The target is a MarR family DNA-binding transcriptional regulator from Pseudovibrio.

Target sequence: MSVSKESVSLWIALNRVQKTIYTEIESTFKAERFPPLSWYDILWELENAPDGLRQFELEDRVLFQQANLSRVIQSLAKAALVESKPAPKDKRGKTLYITEKGKDLRAQMWQTYERMLIEKLDTKVSADNATQLAEALKTLL

Starting minibinder sequence: SDEDLFFKLFKAYHDLIKKARAEGKEPLGPPEEAAALFDAAFRANERGDSESAVEFMKKAIASEFGEEILEEILSQ

Folding the sequences together gives this model.
Amino acid sequence: MSVSKESVSLWIALNRVQKTIYTEIESTFKAERFPPLSWYDILWELENAPDGLRQFELEDRVLFQQANLSRVIQSLAKAALVESKPAPKDKRGKTLYITEKGKDLRAQMWQTYERMLIEKLDTKVSADNATQLAEALKTLL
Amino acid sequence: SDEDLFFKLFKAYHDLIKKARAEGKEPLGPPEEAAALFDAAFRANERGDSESAVEFMKKAIASEFGEEILEEILSQ
């Protein structure tokens, strides 16, 4: 076996933790009748890019991969959470922006999301250990 | 369109949930069933099946708030 057992174990742990926490947050959003995490992810990235993002830029930024990002963006626009405008350099392209309604919904969802992160991380991992783990994981990017 | 109706129903449902929780009101049906229908509605919408998305959302609202409330939303 050319790959170490330790690397395989790390790979499995990363996937198990991510899947478990993601699934529990989604279930909690569902119970509160919030939209899915995929909507939060997009709203957050647009809120942190006040000059707007093209779809391909948004796709590079989102934390969670979407099977059909274009359809999720369309849904957000229909809900008046996101708007699109002609791109400054390419009038055929679209630049995406979060709306005030989008910011409000994101902020409401953050209250639940933050509570879940406290429950899943803060209660189980010290701030110092969380920092060390995050730094170690960043070396893999 | 079914897609437009889905978002109308979603917005109304979210507003109803916010209002009911602010007032401390109890749901008419089991919240777990409504949550599952709500989730099914969004999954259908993500795959482009707007007709199913609308039907799941209608069932979720009716399950949690009753047919009369659903009818009021649809009449607007």

All the structures and outcomes here come from a prediction model rather than from measurement, so real binding may differ.

## Trial 1: Position 31

We begin by changing P to N at position 31 of the binder, which is predicted to improve binding. Both residues hydrogen-bond to target R33 through their backbone, while binder H14 loses its packing against target F34. The contacts don't explain the gain, though removing proline's ring may let this loop relax. The variant becomes the parent sequence, the best design so far, on which we build.

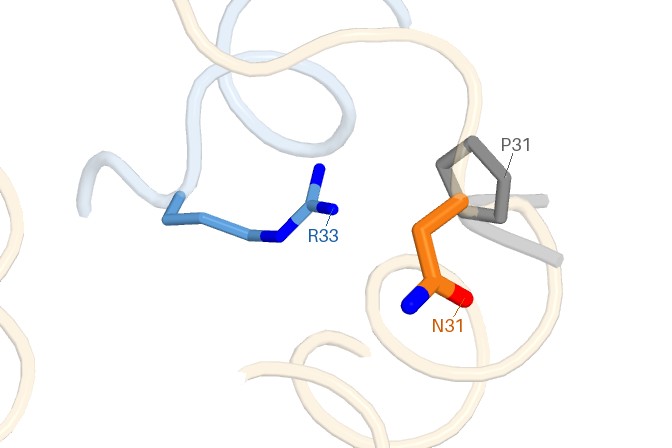
P to N at position 31 beside target R33, with the old side chain in gray, the new one in orange and the target in blue. Here and below, any dashes link polar atoms that lie close in one sampled model; the text follows the consensus of the predictions, so the two can differ.

## Trial 2: Position 29

In the same loop, G to Y at position 29 is predicted to impair binding. The glycine only grazes target R33, and the tyrosine finds no lasting partner, although binder H14 and R21 gain packing on target F34 and E32, respectively. Perhaps the loop needs glycine's flexibility. We keep the parent sequence.

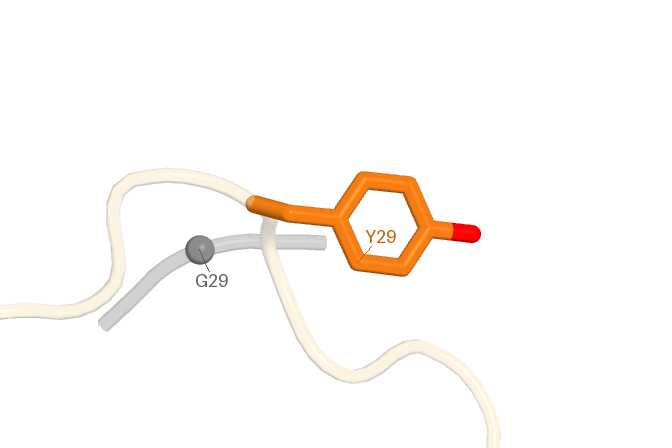
G to Y at position 29, with the old binder laid onto the new pose and no target residue near enough to draw.

## Trial 3: Positions 3, 45 and 48

Now we combine E to Y at position 3, N to D at position 45 and G to E at position 48. Together they are predicted to impair binding greatly, and we discard them.

Binder Y3 extends the old packing on target K78 to R71 and Q74. Binder D45 keeps the hydrogen bonds to target R71 and S75 and adds a salt bridge with R71, which binder E48 also leans against. The interface looks richer, so these contacts leave the loss unexplained.

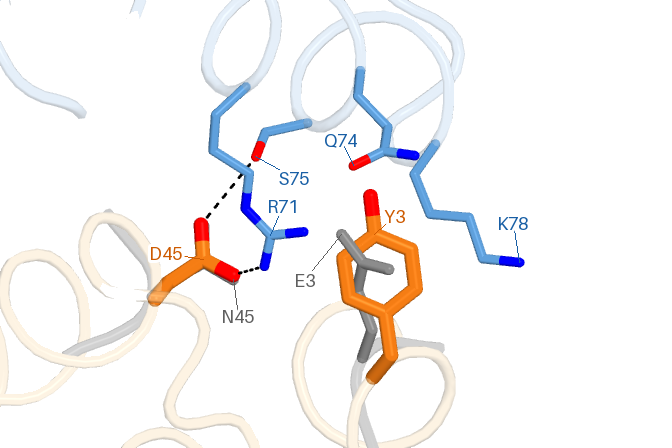
E to Y at position 3 and N to D at position 45, with target R71, Q74, S75 and K78.

## Trial 4: Position 64

Changing E to R at position 64, in the third helix, is predicted to impair binding severely. The glutamate forms a salt bridge with target R33; with arginine, the model cannot place the binder reliably. Setting one positive charge opposite another is the likely cause, and the glutamate stays.

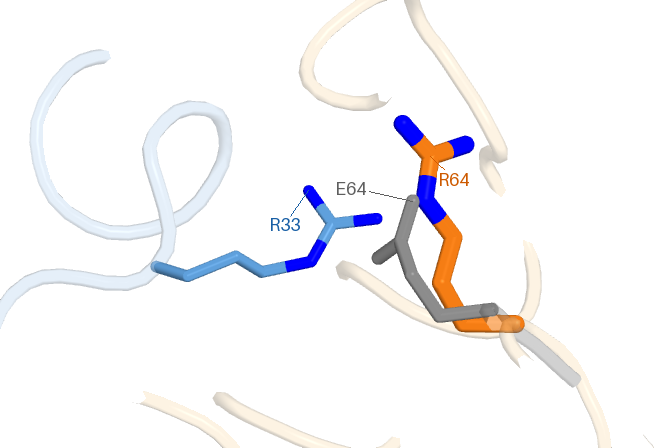
E to R at position 64, with target R33.

## Trial 5: Position 34

In the second helix, A to Q at position 34 is predicted to impair binding sharply. The alanine just brushes target R33, yet replacing it leaves the binding position uncertain. A longer side chain may not fit comfortably so near that arginine. We retain alanine.

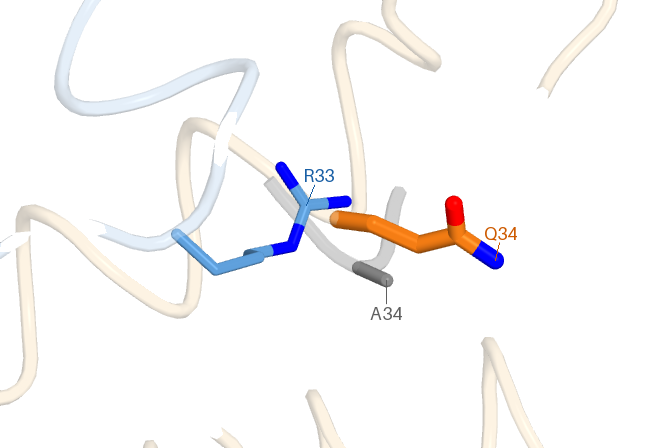
A to Q at position 34, with target R33.

## Trial 6: Positions 11, 48 and 64

Next come K to Q at position 11, G to E at position 48 and E to D at position 64. This set is predicted to improve binding, and all three enter the parent sequence.

In the first helix, binder K11 sits near target K101, a charge of the same sign. Neutral glutamine instead packs against target A79 and hydrogen-bonds to its backbone. Binder D64 preserves the salt bridge with target R33, and position 48 still only skims target R71. Relief of repulsion is a plausible explanation, but no mutation is isolated here.

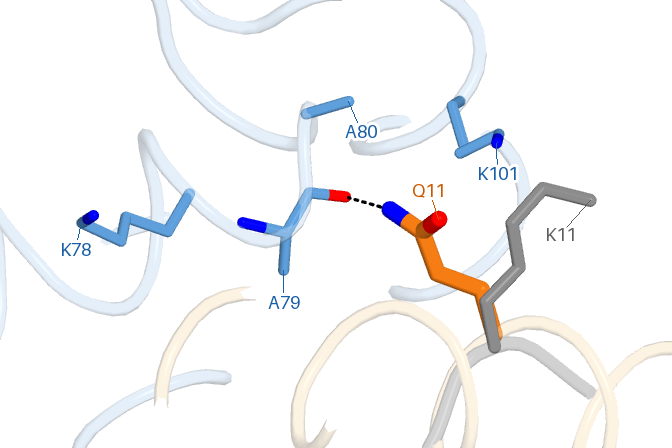
K to Q at position 11, with target K78, A79, A80 and K101.

## Trial 7: Position 54

Take V to A at position 54: it is predicted to impair binding greatly. This third-helix valine has no persistent contact with the target, yet without it the model finds no dependable arrangement of the complex. It may support the binder's own fold, filling space that alanine cannot. Valine remains.

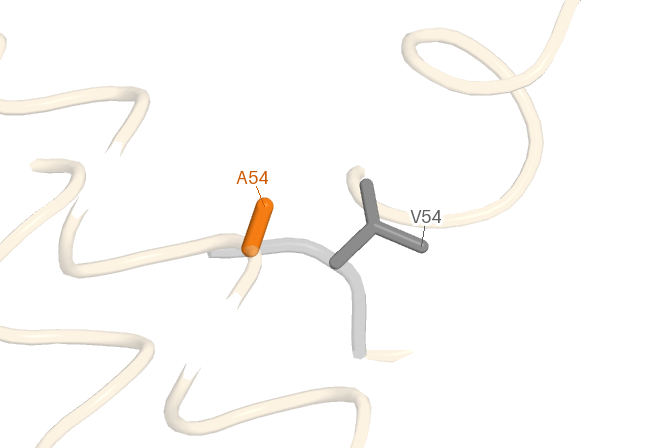
V to A at position 54, with the variant laid onto the earlier pose and no target residue within drawing range.

## Trial 8: Positions 42, 46 and 63

Together, F to M at position 42, E to D at position 46 and S to I at position 63 are predicted to improve binding. We carry them forward.

Binder F42 rests on target P35, P36 and W39, and the flexible, still hydrophobic methionine keeps P35 and W39. Position 46 shifts its faint contact from target P36 to R71, while position 63 stays off the interface. Binder R21 gains a hydrogen bond to the backbone of target E32, binder E48 settles against target R71, and binder F7 leaves target W39. The helices may seat better, but we cannot credit any one mutation.

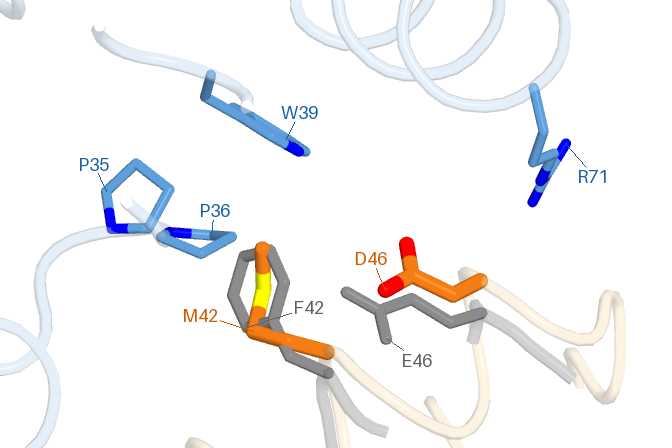
F to M at position 42 and E to D at position 46, with target P35, P36, W39 and R71.

## Trial 9: Position 32

At the start of the binder's second helix, E to P at position 32 is predicted to improve binding, and it joins the parent sequence. Neither residue holds a contact with the target, so the effect appears indirect. Proline often suits a helix's first turn and may steady the preceding loop. In keeping with that, binder L28 now packs against target E32 and R33. Binder H14 also reaches target L105, while binder R21 loses its bond to the backbone of target E32.

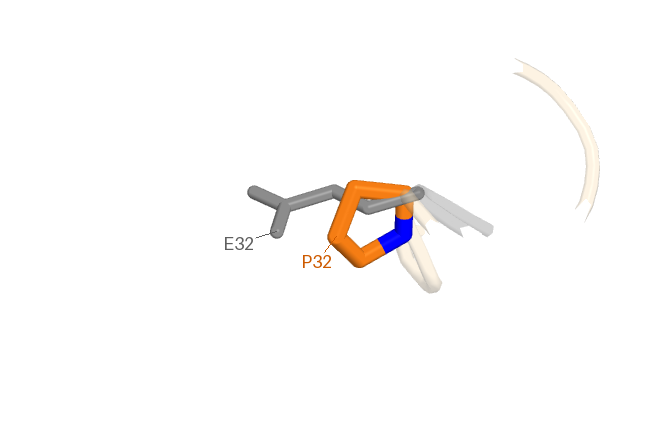
E to P at position 32, with no target residue close enough to show.

## Trial 10: Positions 11, 34 and 46

Here we have Q to D at position 11, A to L at position 34 and D to E at position 46. The combination is predicted to impair binding and is set aside.

Position 11 trades its hydrogen bond to the backbone of target A79 for a salt bridge with target K101. Binder L34 makes no stable contact, and binder E46 only grazes the target. Meanwhile, binder Y13 loses its hydrogen bond to target R33, and binder L28 lifts off target E32 and R33. Those losses may outweigh the salt bridge and new contacts from binder R21.

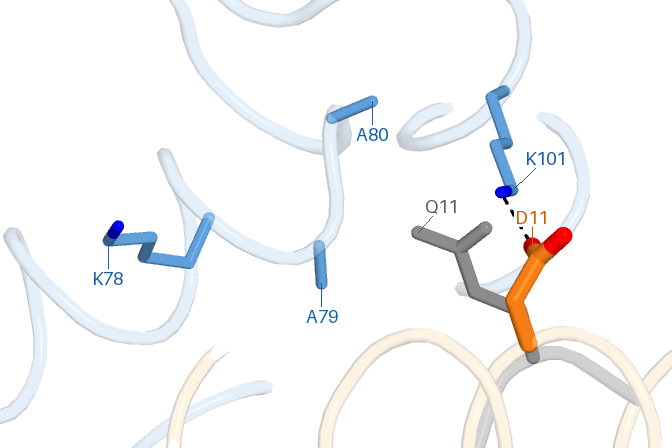
Q to D at position 11, with target K78, A79, A80 and K101.

## Trial 11: Positions 38, 45 and 48

The mutations F to E at position 38, N to Y at position 45 and E to Y at position 48 are predicted to impair binding severely. In the parent sequence, which we keep, F38 lies against target R33 and F34, N45 hydrogen-bonds to target R71 and S75, and E48 rests on target R71. The variant cannot be placed with confidence. Charge at a packing site or bulk at a polar one could be responsible.

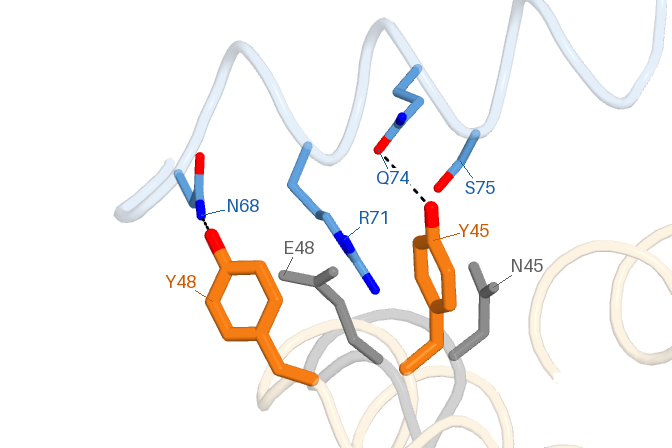
N to Y at position 45 and E to Y at position 48, with target N68, R71, Q74 and S75.

## Trial 12: Position 38

On its own, F to N at position 38 is predicted to impair binding greatly. The second-helix ring packs against target R33 and F34, which the small, polar asparagine hardly reaches. Binder H14 also leaves target L105. New contacts from binder R21 and A35 apparently cannot replace that nonpolar surface, so phenylalanine stays.

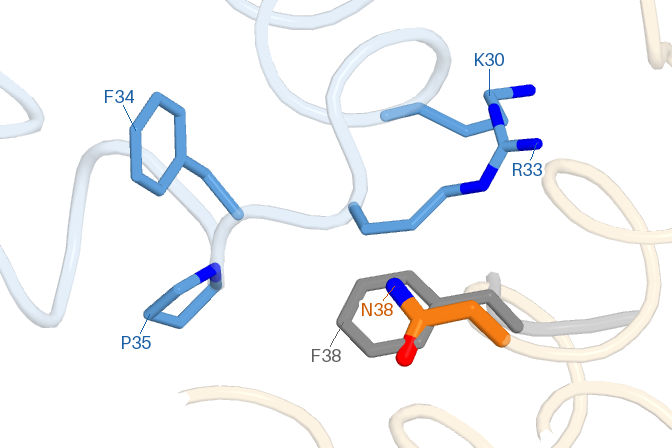
F to N at position 38, with target K30, R33, F34 and P35.

## Trial 13: Position 38 again

What about F to M at position 38? It is predicted to impair binding, though less than asparagine, and is not kept. Methionine holds on to target R33 but misses F34. Despite some gains elsewhere, binder F10 loses target P35 and binder L28 loses target R33. Hydrophobicity seems to do part of the job here, with the broad aromatic ring supplying the rest.

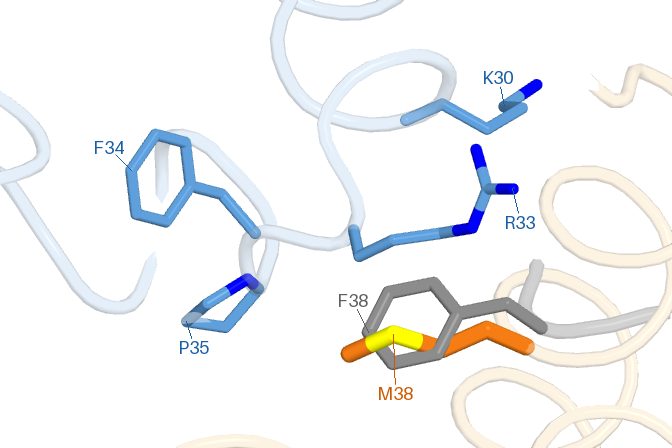
F to M at position 38, with target K30, R33, F34 and P35.

## Trial 14: Position 45

Farther along the second helix, N to E at position 45 is predicted to impair binding. Glutamate keeps the backbone hydrogen bond with target R71 and forms a salt bridge to it, but gives up target S75. Binder R21 also gains a salt bridge with target E32.

Losing S75 may matter, although aspartate kept that bond in trial 3, where the combined mutations still fared badly. Neutral asparagine may simply suit this site better than an acid, and we retain it.

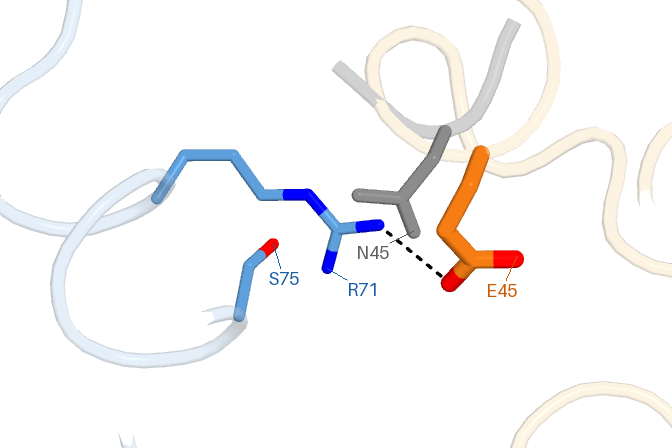
N to E at position 45, with target R71 and S75.

## Trial 15: Position 34

Returning to the binder's alanine near target R33, A to E at position 34 is predicted to impair binding. You might expect a salt bridge, but glutamate, like alanine, makes only glancing contact with that arginine. Alongside glutamine, and leucine in a combination, this suggests that the position prefers a small side chain. The parent sequence is unchanged.

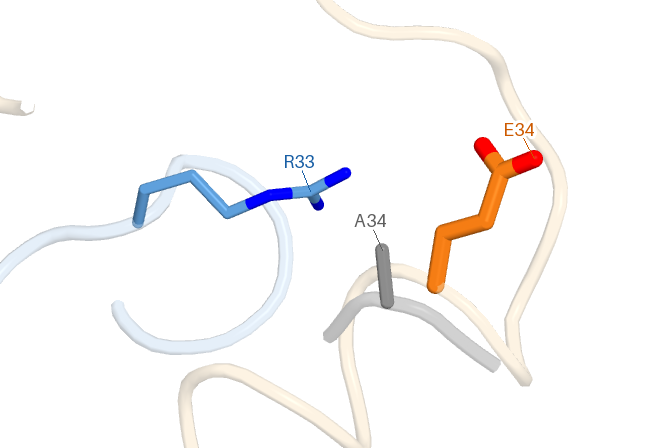
A to E at position 34, with target R33.

## Trial 16: Positions 13, 17 and 64

This trial joins Y to H at position 13, I to K at position 17 and D to E at position 64. It is predicted to impair binding, and we drop it.

All three positions meet target R33. Binder H13 keeps the packing but lacks tyrosine's hydrogen bond, binder K17 adds bonds to the backbone of target E32 and R33, and binder E64 maintains the salt bridge. Other first-helix residues gain contacts, while binder L28 leaves target E32. The fit around R33 may count for more than these additions, though we cannot separate the causes.

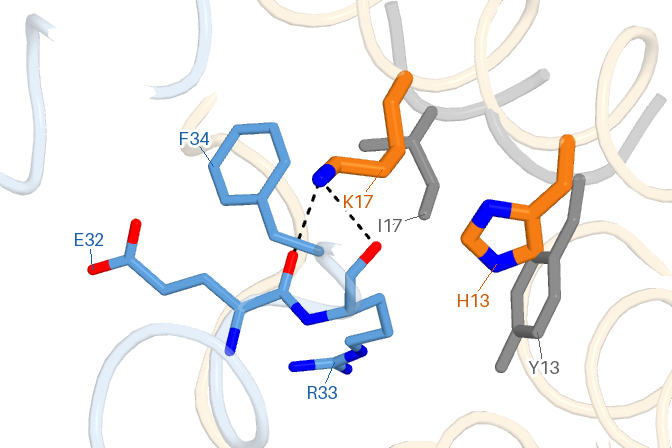
I to K at position 17 and Y to H at position 13, with target E32, R33 and F34.

## Trial 17: Positions 3, 35 and 46

With E to H at position 3, A to E at position 35 and D to T at position 46, the set is predicted to impair binding greatly, and none is adopted. No trustworthy placement emerges. In the parent sequence, E3 forms salt bridges with target R71 and K78, A35 sits against target K30, and D46 merely brushes target R71. Removing the acid at position 3 or crowding position 35 could each contribute.

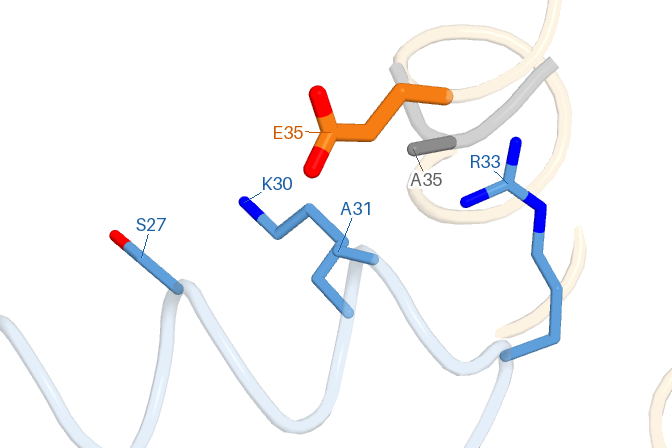
A to E at position 35, with target S27, K30, A31 and R33.

## Trial 18: Positions 11, 28 and 45

Consider Q to S at position 11, L to P at position 28 and N to E at position 45. They are predicted to impair binding sharply, so the parent sequence stands.

Binder S11 hydrogen-bonds to target K101 instead of the A79 backbone. Binder P28 loses leucine's packing on target E32 and R33, and binder E45 again forms a salt bridge with target R71 while losing S75. Binder H14 and R21 gain contacts. Because the position 45 mutation costs less alone, the other two probably add to the damage, separately or together.

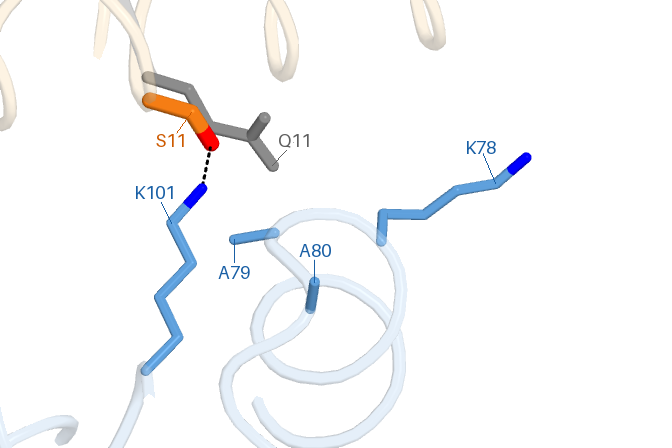
Q to S at position 11, with target K78, A79, A80 and K101.

## Trial 19: Positions 36, 48 and 64

Combining A to G at position 36, E to G at position 48 and D to E at position 64 is predicted to impair binding, and we keep none of them.

Position 36 has no regular target partner, but glycine may loosen its helix. Binder G48 gives up packing on target R71, while binder E64 keeps the salt bridge with target R33. Elsewhere, binder E3 loses its salt bridge to target K78, and binder Q11 and Y13 lose their hydrogen bonds to target A79 and R33. That spread suggests a shift across the interface.

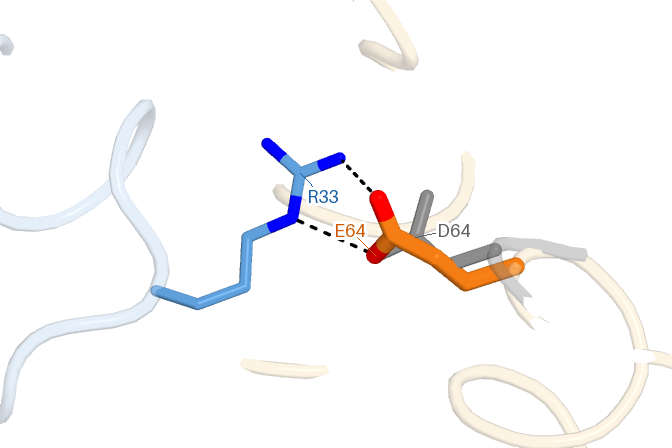
D to E at position 64, with target R33.

## What this target wants

The best design is the one from trial 9, predicted to bind far better than the start. It carries the new residues Q11, N31, P32, M42, D46, E48, I63 and D64.

Final sequence: SDEDLFFKLFQAYHDLIKKARAEGKEPLGPNPEAAALFDAAMRANDREDSESAVEFMKKAIAIDFGEEILEEILSQ

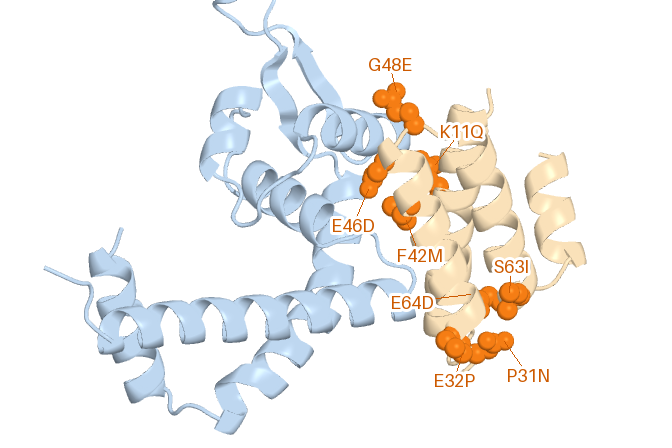
The whole final complex, with the target in pale blue, the binder in pale orange and side chains that differ from the start as orange spheres.

The predictions favor a binder that surrounds target R33, with an acid at position 64, a hydrogen-bonding tyrosine at 13, nonpolar side chains at 17 and 28, and an aromatic ring at 38 that also reaches target F34. Single mutations give the clearest support at positions 38 and 64. Nearby, hydrophobic binder F10 and M42 cover target P35 and W39, while binder F7 lies against target S75, K78 and A79.

Around this packing, the favored design pairs binder E3 with target R71 and K78, binder D4 with target K78, binder D39 with target K30, and binder K18 with target D104. It uses neutral amides at position 11, for the backbone of target A79, and at position 45, for target R71 and S75.

The predictions also favor residues that may shape the binder itself: G29, N31, P32, a small A34 and V54. They argue against a positive charge at 64, a smaller or polar side chain at 38, a larger one at 34, and trading existing hydrogen bonds for a tempting salt bridge at 45.